Side-chain changes in an antibody Fv designed against the RNA polymerase omega subunit

The starting design was an antibody Fv modelled against helices and adjoining loops of the omega subunit of DNA-directed RNA polymerase from Clostridia. All structures and binding outcomes described here were computational estimates, and none was measured. Residues are numbered sequentially along each chain, not by an antibody convention.

Target sequence: MKQPSLDELEKRAGSKYALAVLAAKRARMLTESQFAAQYPKGTKPVTIALMEIAAGKIKYEWGKKKA

Starting design: VH: EVQLVQSGAEVKKPGESLKISCKGSGYIFTSHSIGWVRQMPGKGLEWMGIINPQYSVIRYSPSFQGQVTISADKSITTAYLQWSSLKASDTAMYYCARDPNVFFEDHRMLWGQGTLVTVSS VL: DIVMTQTPLSSPVTLGQPASISCRSSQSVALVDGTNLLSWLQQRPGQPPRLLIYEASNRDSGVPDRFSGSGAGTDFTLKISRVEAEDVGVYYCMQILRTPETFGGGTKVEIK

Backbone model:
């Protein structure tokens, strides 16, 4: 699975710090739930998180859950 | 508007094949998984399985593994449920549902209108 | 499998009176951040299911505020503060934390 560019990820997250916090939070959610199993076998949770950040509207902002 | 639209009702005989569809519109189709749910006449809801249409990754409920095939064609934003050989016990209403993505702001679970499948001699 | 147990099976209610529906799960349905992946669905007669409450307590868009959800972990409650005629139907709880995703057995709300 190809990772998106760092520039695109930073743009969606708002900063390198925000990107790291979002990716780590999502990676933990993936590890603790069924959602990782919806991706190709062997895909690392952090890679899934980065792909999701690149693909979608972000529910969280700087490690906070948006309402 | 964000919606799931299913194919129309089917009347079939045992042994026939069938493929029903669920077309998503108004959202990025590959951003959410699509699940299939059976409701037998007068009964509750049963989860059959789910597909991530971005990668065609499929999970079946153990009760339905080997009984149906779930697939998707992301180029036409459509998920499918199919039987190779229908049985009378397959008579039911079948729903597709968009699984929420708890990470994205578009986290709503959406339901299709249902497809009634009647299988009788 | 996470088993979802609803009570009561049937809830006949006088118009304008409250209804309360319980859902218990055999395992926690919470994510590591405490988010409960528990939804309440309404199925009116002859209609598909409709999302009412997501993440245990959040009303979906367009859902009247007489519907409220509460609970955490394994014990959840859906309340209708004043039952109206359009609230007749079957209500289901559902978890999506683990596969297979599972539903409660349903609670039929009806007017007596």
């Amino acid at each position: 699975m190809k990772q998106p560019s760092l520039d695109e990820l930073e743009k969606r997250a708002g900063s390198k710090y925000a990107l790291a916090v979002l990716a780590a939070k999502r990676a933990r959610m993936l590890t603790e739930s069924q959602f990782a199993a919806q991706y190709p076998k062997g895909t690392k949770p952090v890679t899934i998180a980065l792909m999701e950040i690149a693909a979608g509207k972000i529910k969280y902002e700087w490690g906070k859950k948006k309402a | 508007e964000v919606q799931l639209v299913q194919s129309g009702a089917e009347v079939k005989k045992p042994g026939e094949s069938l493929k029903i569809s669920c077309k998503g519109s108004g959202y990025i189709f590959t951003s959410h998984s699509i699940g299939w749910v059976r409701q037998m006449p007068g009964k509750g809801l049963e989860w059959m399985g789910i597909i991530n249409p971005q990668y065609s990754v499929i999970r079946y409920s153990p009760s339905f593994q080997g009984q149906v095939t779930i697939s998707a064609d992301k180029s036409i934003t459509t998920a499918y449920l199919q039987w190779s050989s229908l049985k009378a016990s397959d008579t039911a209403m079948y729903y597709c549902a968009r699984d929420p993505n708890v990470f994205f702001e578009d986290h709503r679970m959406l339901w299709g209108q249902g497809t009634l499948v009647t299988v009788s001699s | 499998d996470i088993v979802m147990t609803q009570t009561p099976l049937s809830s006949p209610v006088t118009l304008g009176q409250p209804a309360s529906i319980s859902c218990r799960s055999s395992q926690s349905v919470a994510l590591v951040d405490g988010t409960n992946l528990l939804s309440w669905l309404q199925q009116r007669p002859g209609q598909p299911p409709r999302l009412l409450i997501y993440e245990a307590s959040n009303r979906d868009s367009g859902v009247p505020d007489r519907f409220s959800g509460s609970g955490a972990g394994t014990d959840f409650t859906l309340k209708i503060s004043r039952v109206e005629a359009e609230d007749v139907g079957v209500y289901y709880c559902m978890q999506i934390l683990r596969t297979p995703e599972t539903f409660g057995g349903g609670t039929k709300v009806e007017i007596k």

The third heavy-chain loop lay along target K57 and K59, joined to them by backbone hydrogen bonds, while the second covered target Q38, Y39 and P40. The light chain met the helical stretch from target R28 to F35.

The first candidate, light-chain L97N, was expected to be a weaker binder than the starting design. The leucine had rested against target S33 and shared a backbone hydrogen bond with target Q34. The variant could not be placed reliably, so a need for nonpolar packing here was only an inference.

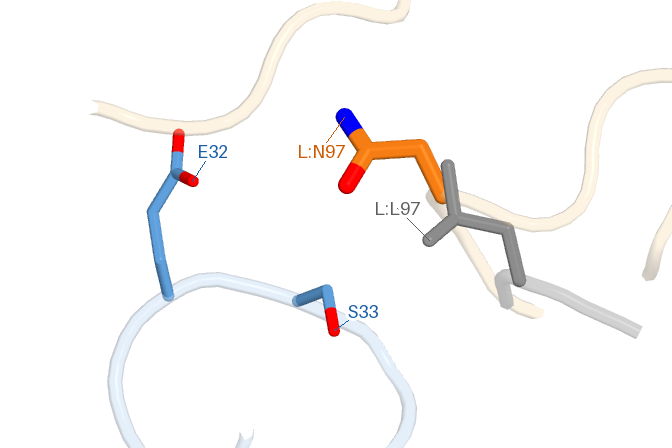
Light-chain L97N beside target E32 and S33, with the old side chain gray, the new one orange and target residues blue. Here and below, any dashes link polar atoms that lie close in one sampled model; a bond that most other predictions lack is treated as absent in the text.

With heavy-chain R59D, predicted affinity was far lower. The arginine had leaned on target A37, and no dependable binding geometry emerged with aspartate. A shorter, oppositely charged side chain might have lost that contact, but this alone hardly explained so large a drop.

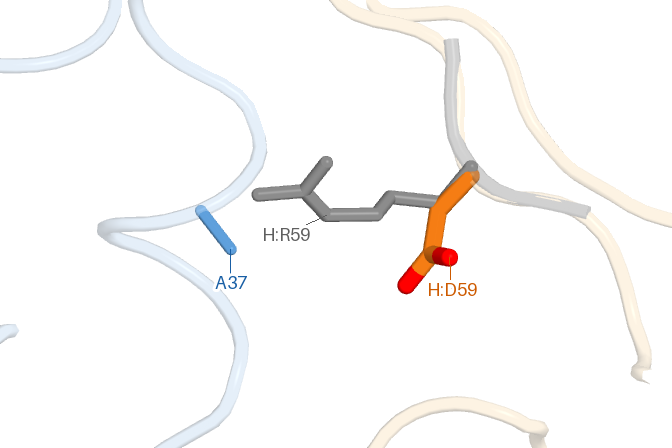
Heavy-chain R59D, laid onto the earlier design's pose, near target A37.

Heavy-chain E105S lowered predicted affinity. The glutamate had paired its backbone with target K57 and lain against target K59 and K66. The variant's placement was uncertain, but serine plausibly lacked the length and negative charge that suited these lysines.

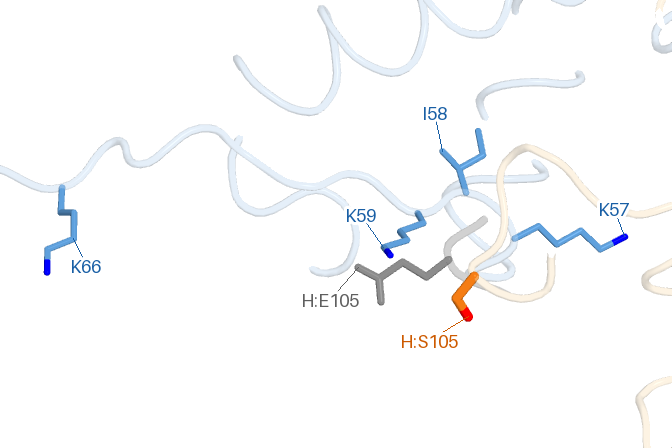
Heavy-chain E105S with target K57, I58, K59 and K66.

The candidate carrying light-chain E55D was expected to bind more weakly. The glutamate had formed a salt bridge with target K59. Aspartate kept the charge but was one methylene shorter, suggesting that reach mattered, although there was no reliable structure to confirm it.

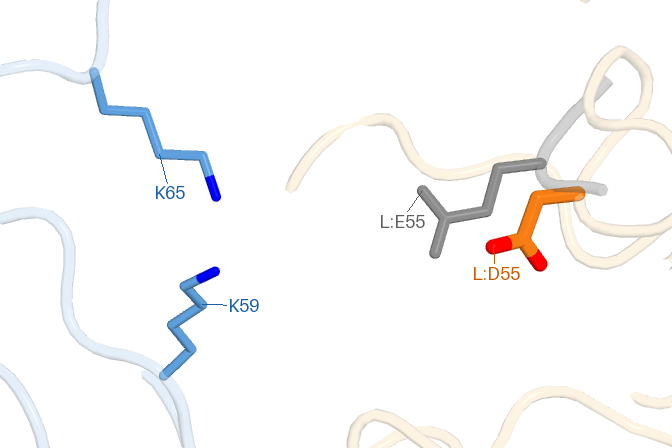
Light-chain E55D with target K59 and K65.

Predicted affinity fell with heavy-chain D99E. The aspartate had only grazed target Q34, F35 and Q38, and the glutamate's contacts could not be assigned. Such light contact left the loss unexplained.

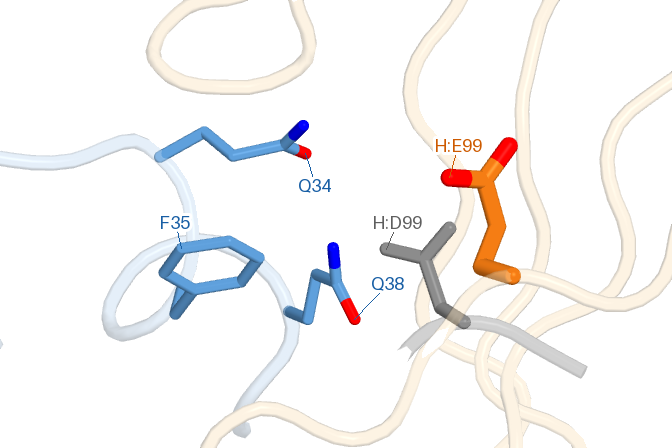
Heavy-chain D99E near target Q34, F35 and Q38.

Heavy-chain F103E was expected to be a much weaker binder. The phenylalanine had pressed against target R26 and E52 while its backbone bonded to that of target K59. The variant had no trustworthy pose; glutamate probably gave up the ring's broad packing surface and may have been repelled by target E52.

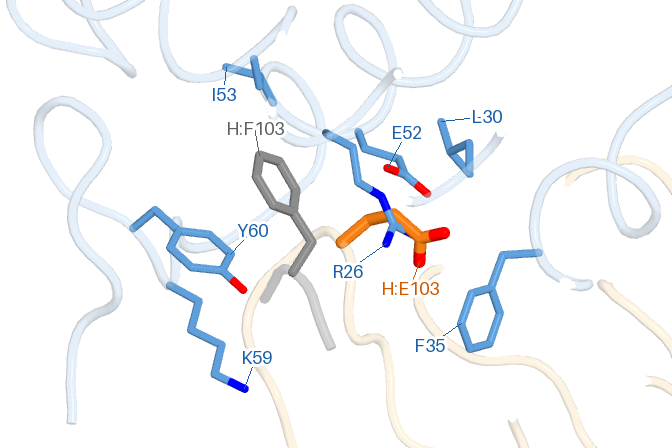
Heavy-chain F103E, laid onto the earlier design's pose, among target residues including R26, F35, E52 and K59.

For light-chain L31H, predicted affinity was lower, and the starting design remained the best design so far. The leucine had made a hydrophobic contact with target M29. The more polar histidine was presumably a poorer partner for methionine, though its position was unresolved.

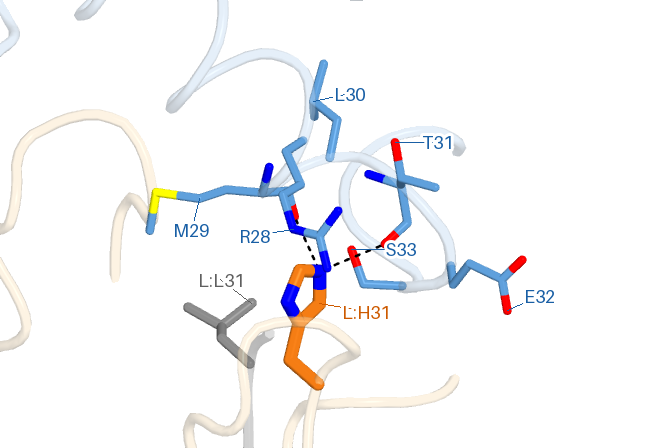
Light-chain L31H along the target stretch from R28 to S33.

Heavy-chain V102P was expected to be a stronger binder and was carried forward. Proline kept the valine's backbone hydrogen bond to target K59 and added packing against target F35. Heavy-chain N101 also reached F35 and heavy-chain F103 reached target M29, while light-chain L37 lost its packing on F35. The rigid ring may have held the loop in a shape that fitted this hydrophobic patch.

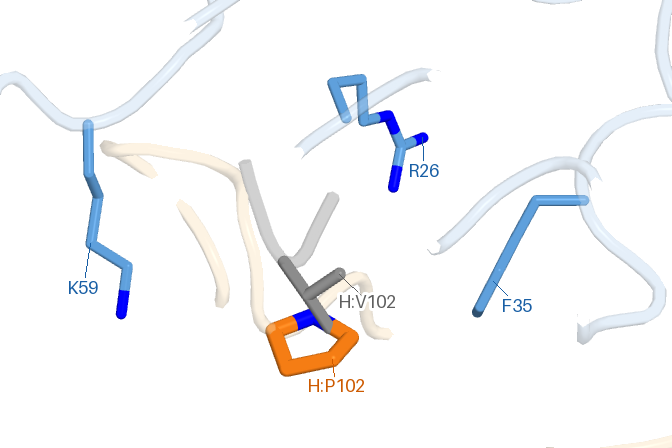
Heavy-chain V102P with target R26, F35 and K59.

At the same position, heavy-chain P102I gave a far lower predicted affinity than the best design so far. The proline's contacts with target F35 and K59 gave way to an uncertain arrangement. Since both valine and isoleucine fared worse than proline, backbone shape seemed more important here than hydrophobic bulk.

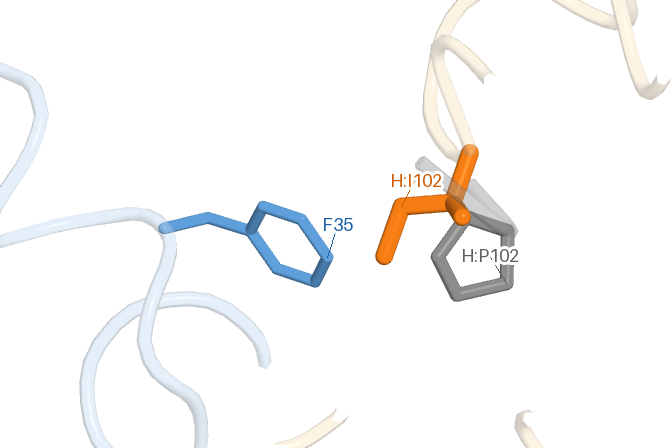
Heavy-chain P102I beside target F35.

Light-chain L31F was expected to weaken binding. The ring kept the leucine's contact with target M29 and spread onto target E32 and S33. However, light-chain R98 lost a hydrogen bond to the E32 backbone, and heavy-chain F103 lost contact with target I58. Together with the histidine result, this suggested that a ring fitted the site less well than leucine.

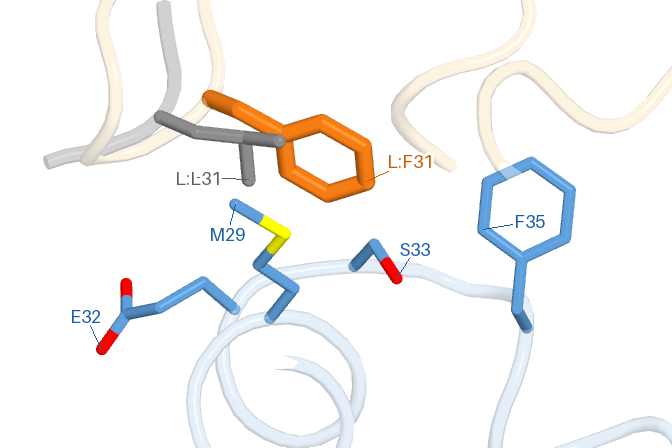
Light-chain L31F with target M29, E32, S33 and F35.

Heavy-chain F104W left predicted affinity about the same and was not kept. Phenylalanine had touched target E52, K57 and I58, whereas tryptophan touched E52 and K57. The site apparently accepted either aromatic side chain without rewarding the larger one.

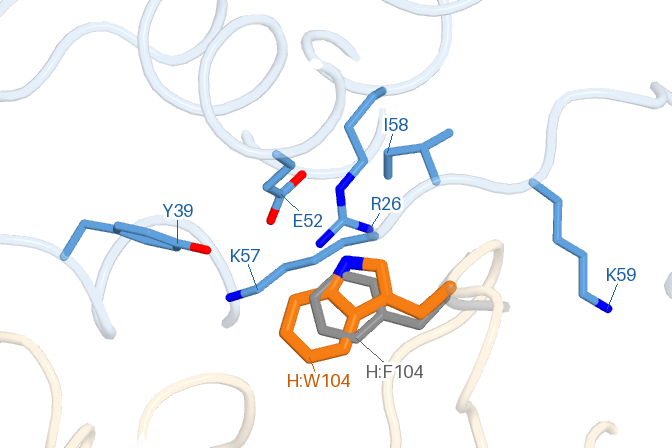
Heavy-chain F104W among target residues including E52, K57 and I58.

With light-chain V32S, predicted affinity was higher, and this candidate became the best design so far. Valine had rested against target E32 and bonded to it through the backbone. Serine kept that bond and added side-chain hydrogen bonds to target R28 and E32, so a hydroxyl probably suited this charged surface better than methyl groups did. Elsewhere, the backbone bond of heavy-chain P102 moved from target K59 to R26, and heavy-chain F103 drew away from target I58.

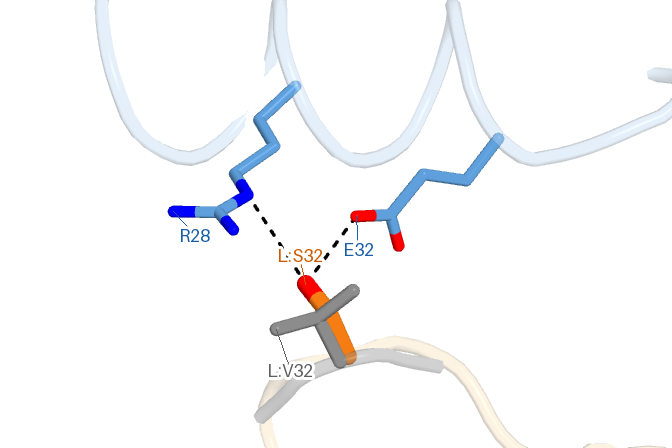
Light-chain V32S with target R28 and E32.

The heavy-chain N52T candidate was expected to be a weaker binder. Like asparagine, threonine lay against target Q38 and bonded to its backbone, so the differences arose elsewhere. Heavy-chain S33 lost its hydrogen bond to Q38, heavy-chain F103 left target K25, and the heavy-chain P102 bond returned from target R26 to K59. New bonds from heavy-chain R59 to target Q34 apparently did not compensate.

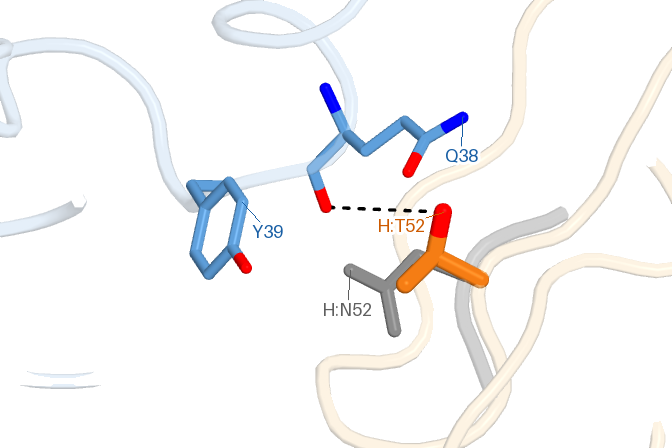
Heavy-chain N52T beside target Q38 and Y39.

Light-chain L37F reduced predicted affinity. Leucine had by now only brushed target F35, and phenylalanine packed against it. Light-chain L31 gained contact with target E32 and light-chain E55 formed a salt bridge with target K59, but heavy-chain P102 lost its bond to target R26 and heavy-chain F103 its contact with target K25. The added bulk may have displaced the heavy-chain loop that already covered F35.

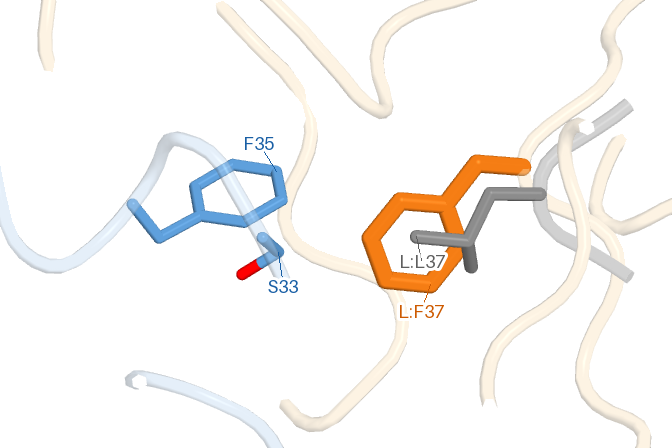
Light-chain L37F with target S33 and F35.

Predicted affinity was essentially unchanged by light-chain S32T, and serine was retained. Threonine kept both kinds of hydrogen bond to target E32 and packed against it, but lacked the bond to target R28. This suggested that a hydroxyl directed at E32 was the useful feature.

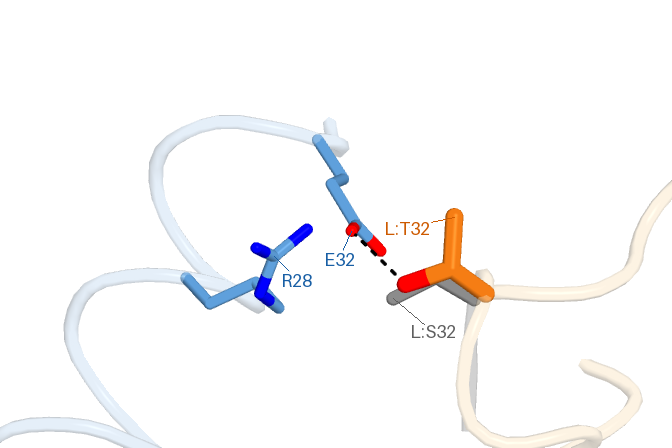
Light-chain S32T with target R28 and E32.

Heavy-chain S31H raised predicted affinity and was adopted. Serine had scarcely reached target K57, whereas histidine lay against it. The larger side chain probably filled a gap beside a lysine already held by the third heavy-chain loop.

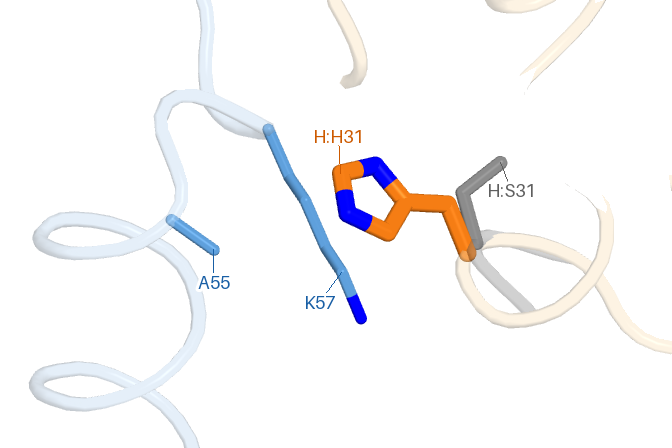
Heavy-chain S31H near target A55 and K57.

Light-chain T99L was expected to bind about as well as the best design so far and was not carried forward. Both side chains rested on target Q34, which implied that the hydroxyl was dispensable. An added contact between heavy-chain F103 and target R26 brought no evident benefit.

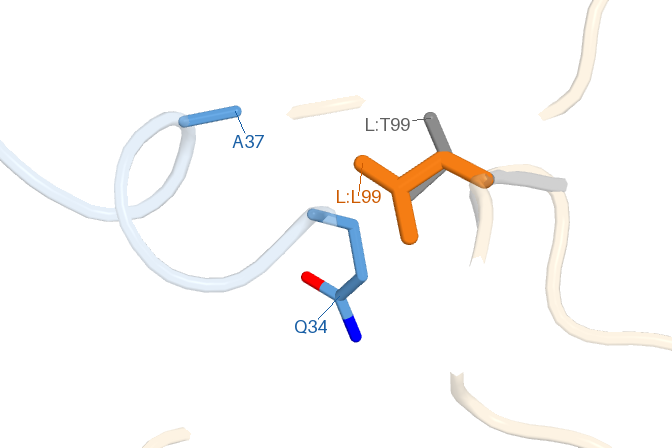
Light-chain T99L with target Q34 and A37.

The best design overall combined heavy-chain S31H/V102P with light-chain V32S. Its predicted affinity was far higher than that of the starting design, and its interface was modelled with moderate confidence.

Final design: VH: EVQLVQSGAEVKKPGESLKISCKGSGYIFTHHSIGWVRQMPGKGLEWMGIINPQYSVIRYSPSFQGQVTISADKSITTAYLQWSSLKASDTAMYYCARDPNPFFEDHRMLWGQGTLVTVSS VL: DIVMTQTPLSSPVTLGQPASISCRSSQSVALSDGTNLLSWLQQRPGQPPRLLIYEASNRDSGVPDRFSGSGAGTDFTLKISRVEAEDVGVYYCMQILRTPETFGGGTKVEIK

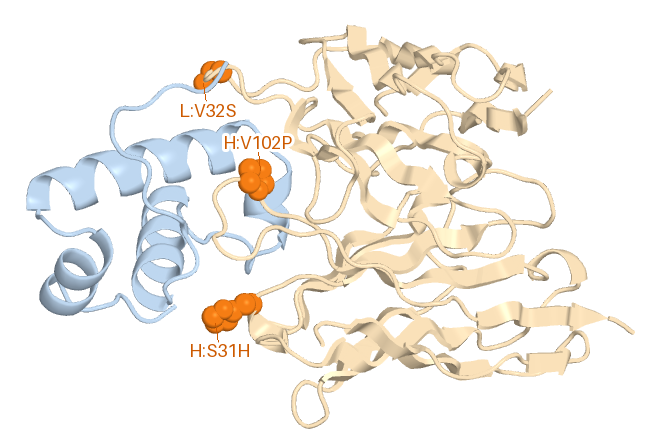
The whole final complex, with the target pale blue, the binder pale orange and the side chains that differ from the start as orange spheres.

Taken together, the predictions favored a binder that covered the hydrophobic target residues M29 and F35 and hydrogen-bonded to the polar groups around them. In the heavy chain, this meant proline at 102, phenylalanine at 103, either tested aromatic at 104 and glutamate at 105, with the loop backbone paired to target K57 and K59. Histidine at heavy-chain 31 added packing on K57, while heavy-chain S33, N52 and D99 bonded to target Q38. In the light chain, the predictions favored leucine at 31 against target M29 and a small hydroxyl side chain at 32 facing target E32. The third light-chain loop held target Q34 and accepted threonine or leucine at 99.

The changes most strongly disfavored were acidic residues at heavy-chain 59 and 103 and isoleucine at heavy-chain 102. The predictions also went against rings at light-chain 31 and 37, asparagine at light-chain 97, threonine at heavy-chain 52, serine at heavy-chain 105, and altering the length of the acid at light-chain 55 or heavy-chain 99. Extra bulk appeared useful only where it added contact without displacing the contacts already present.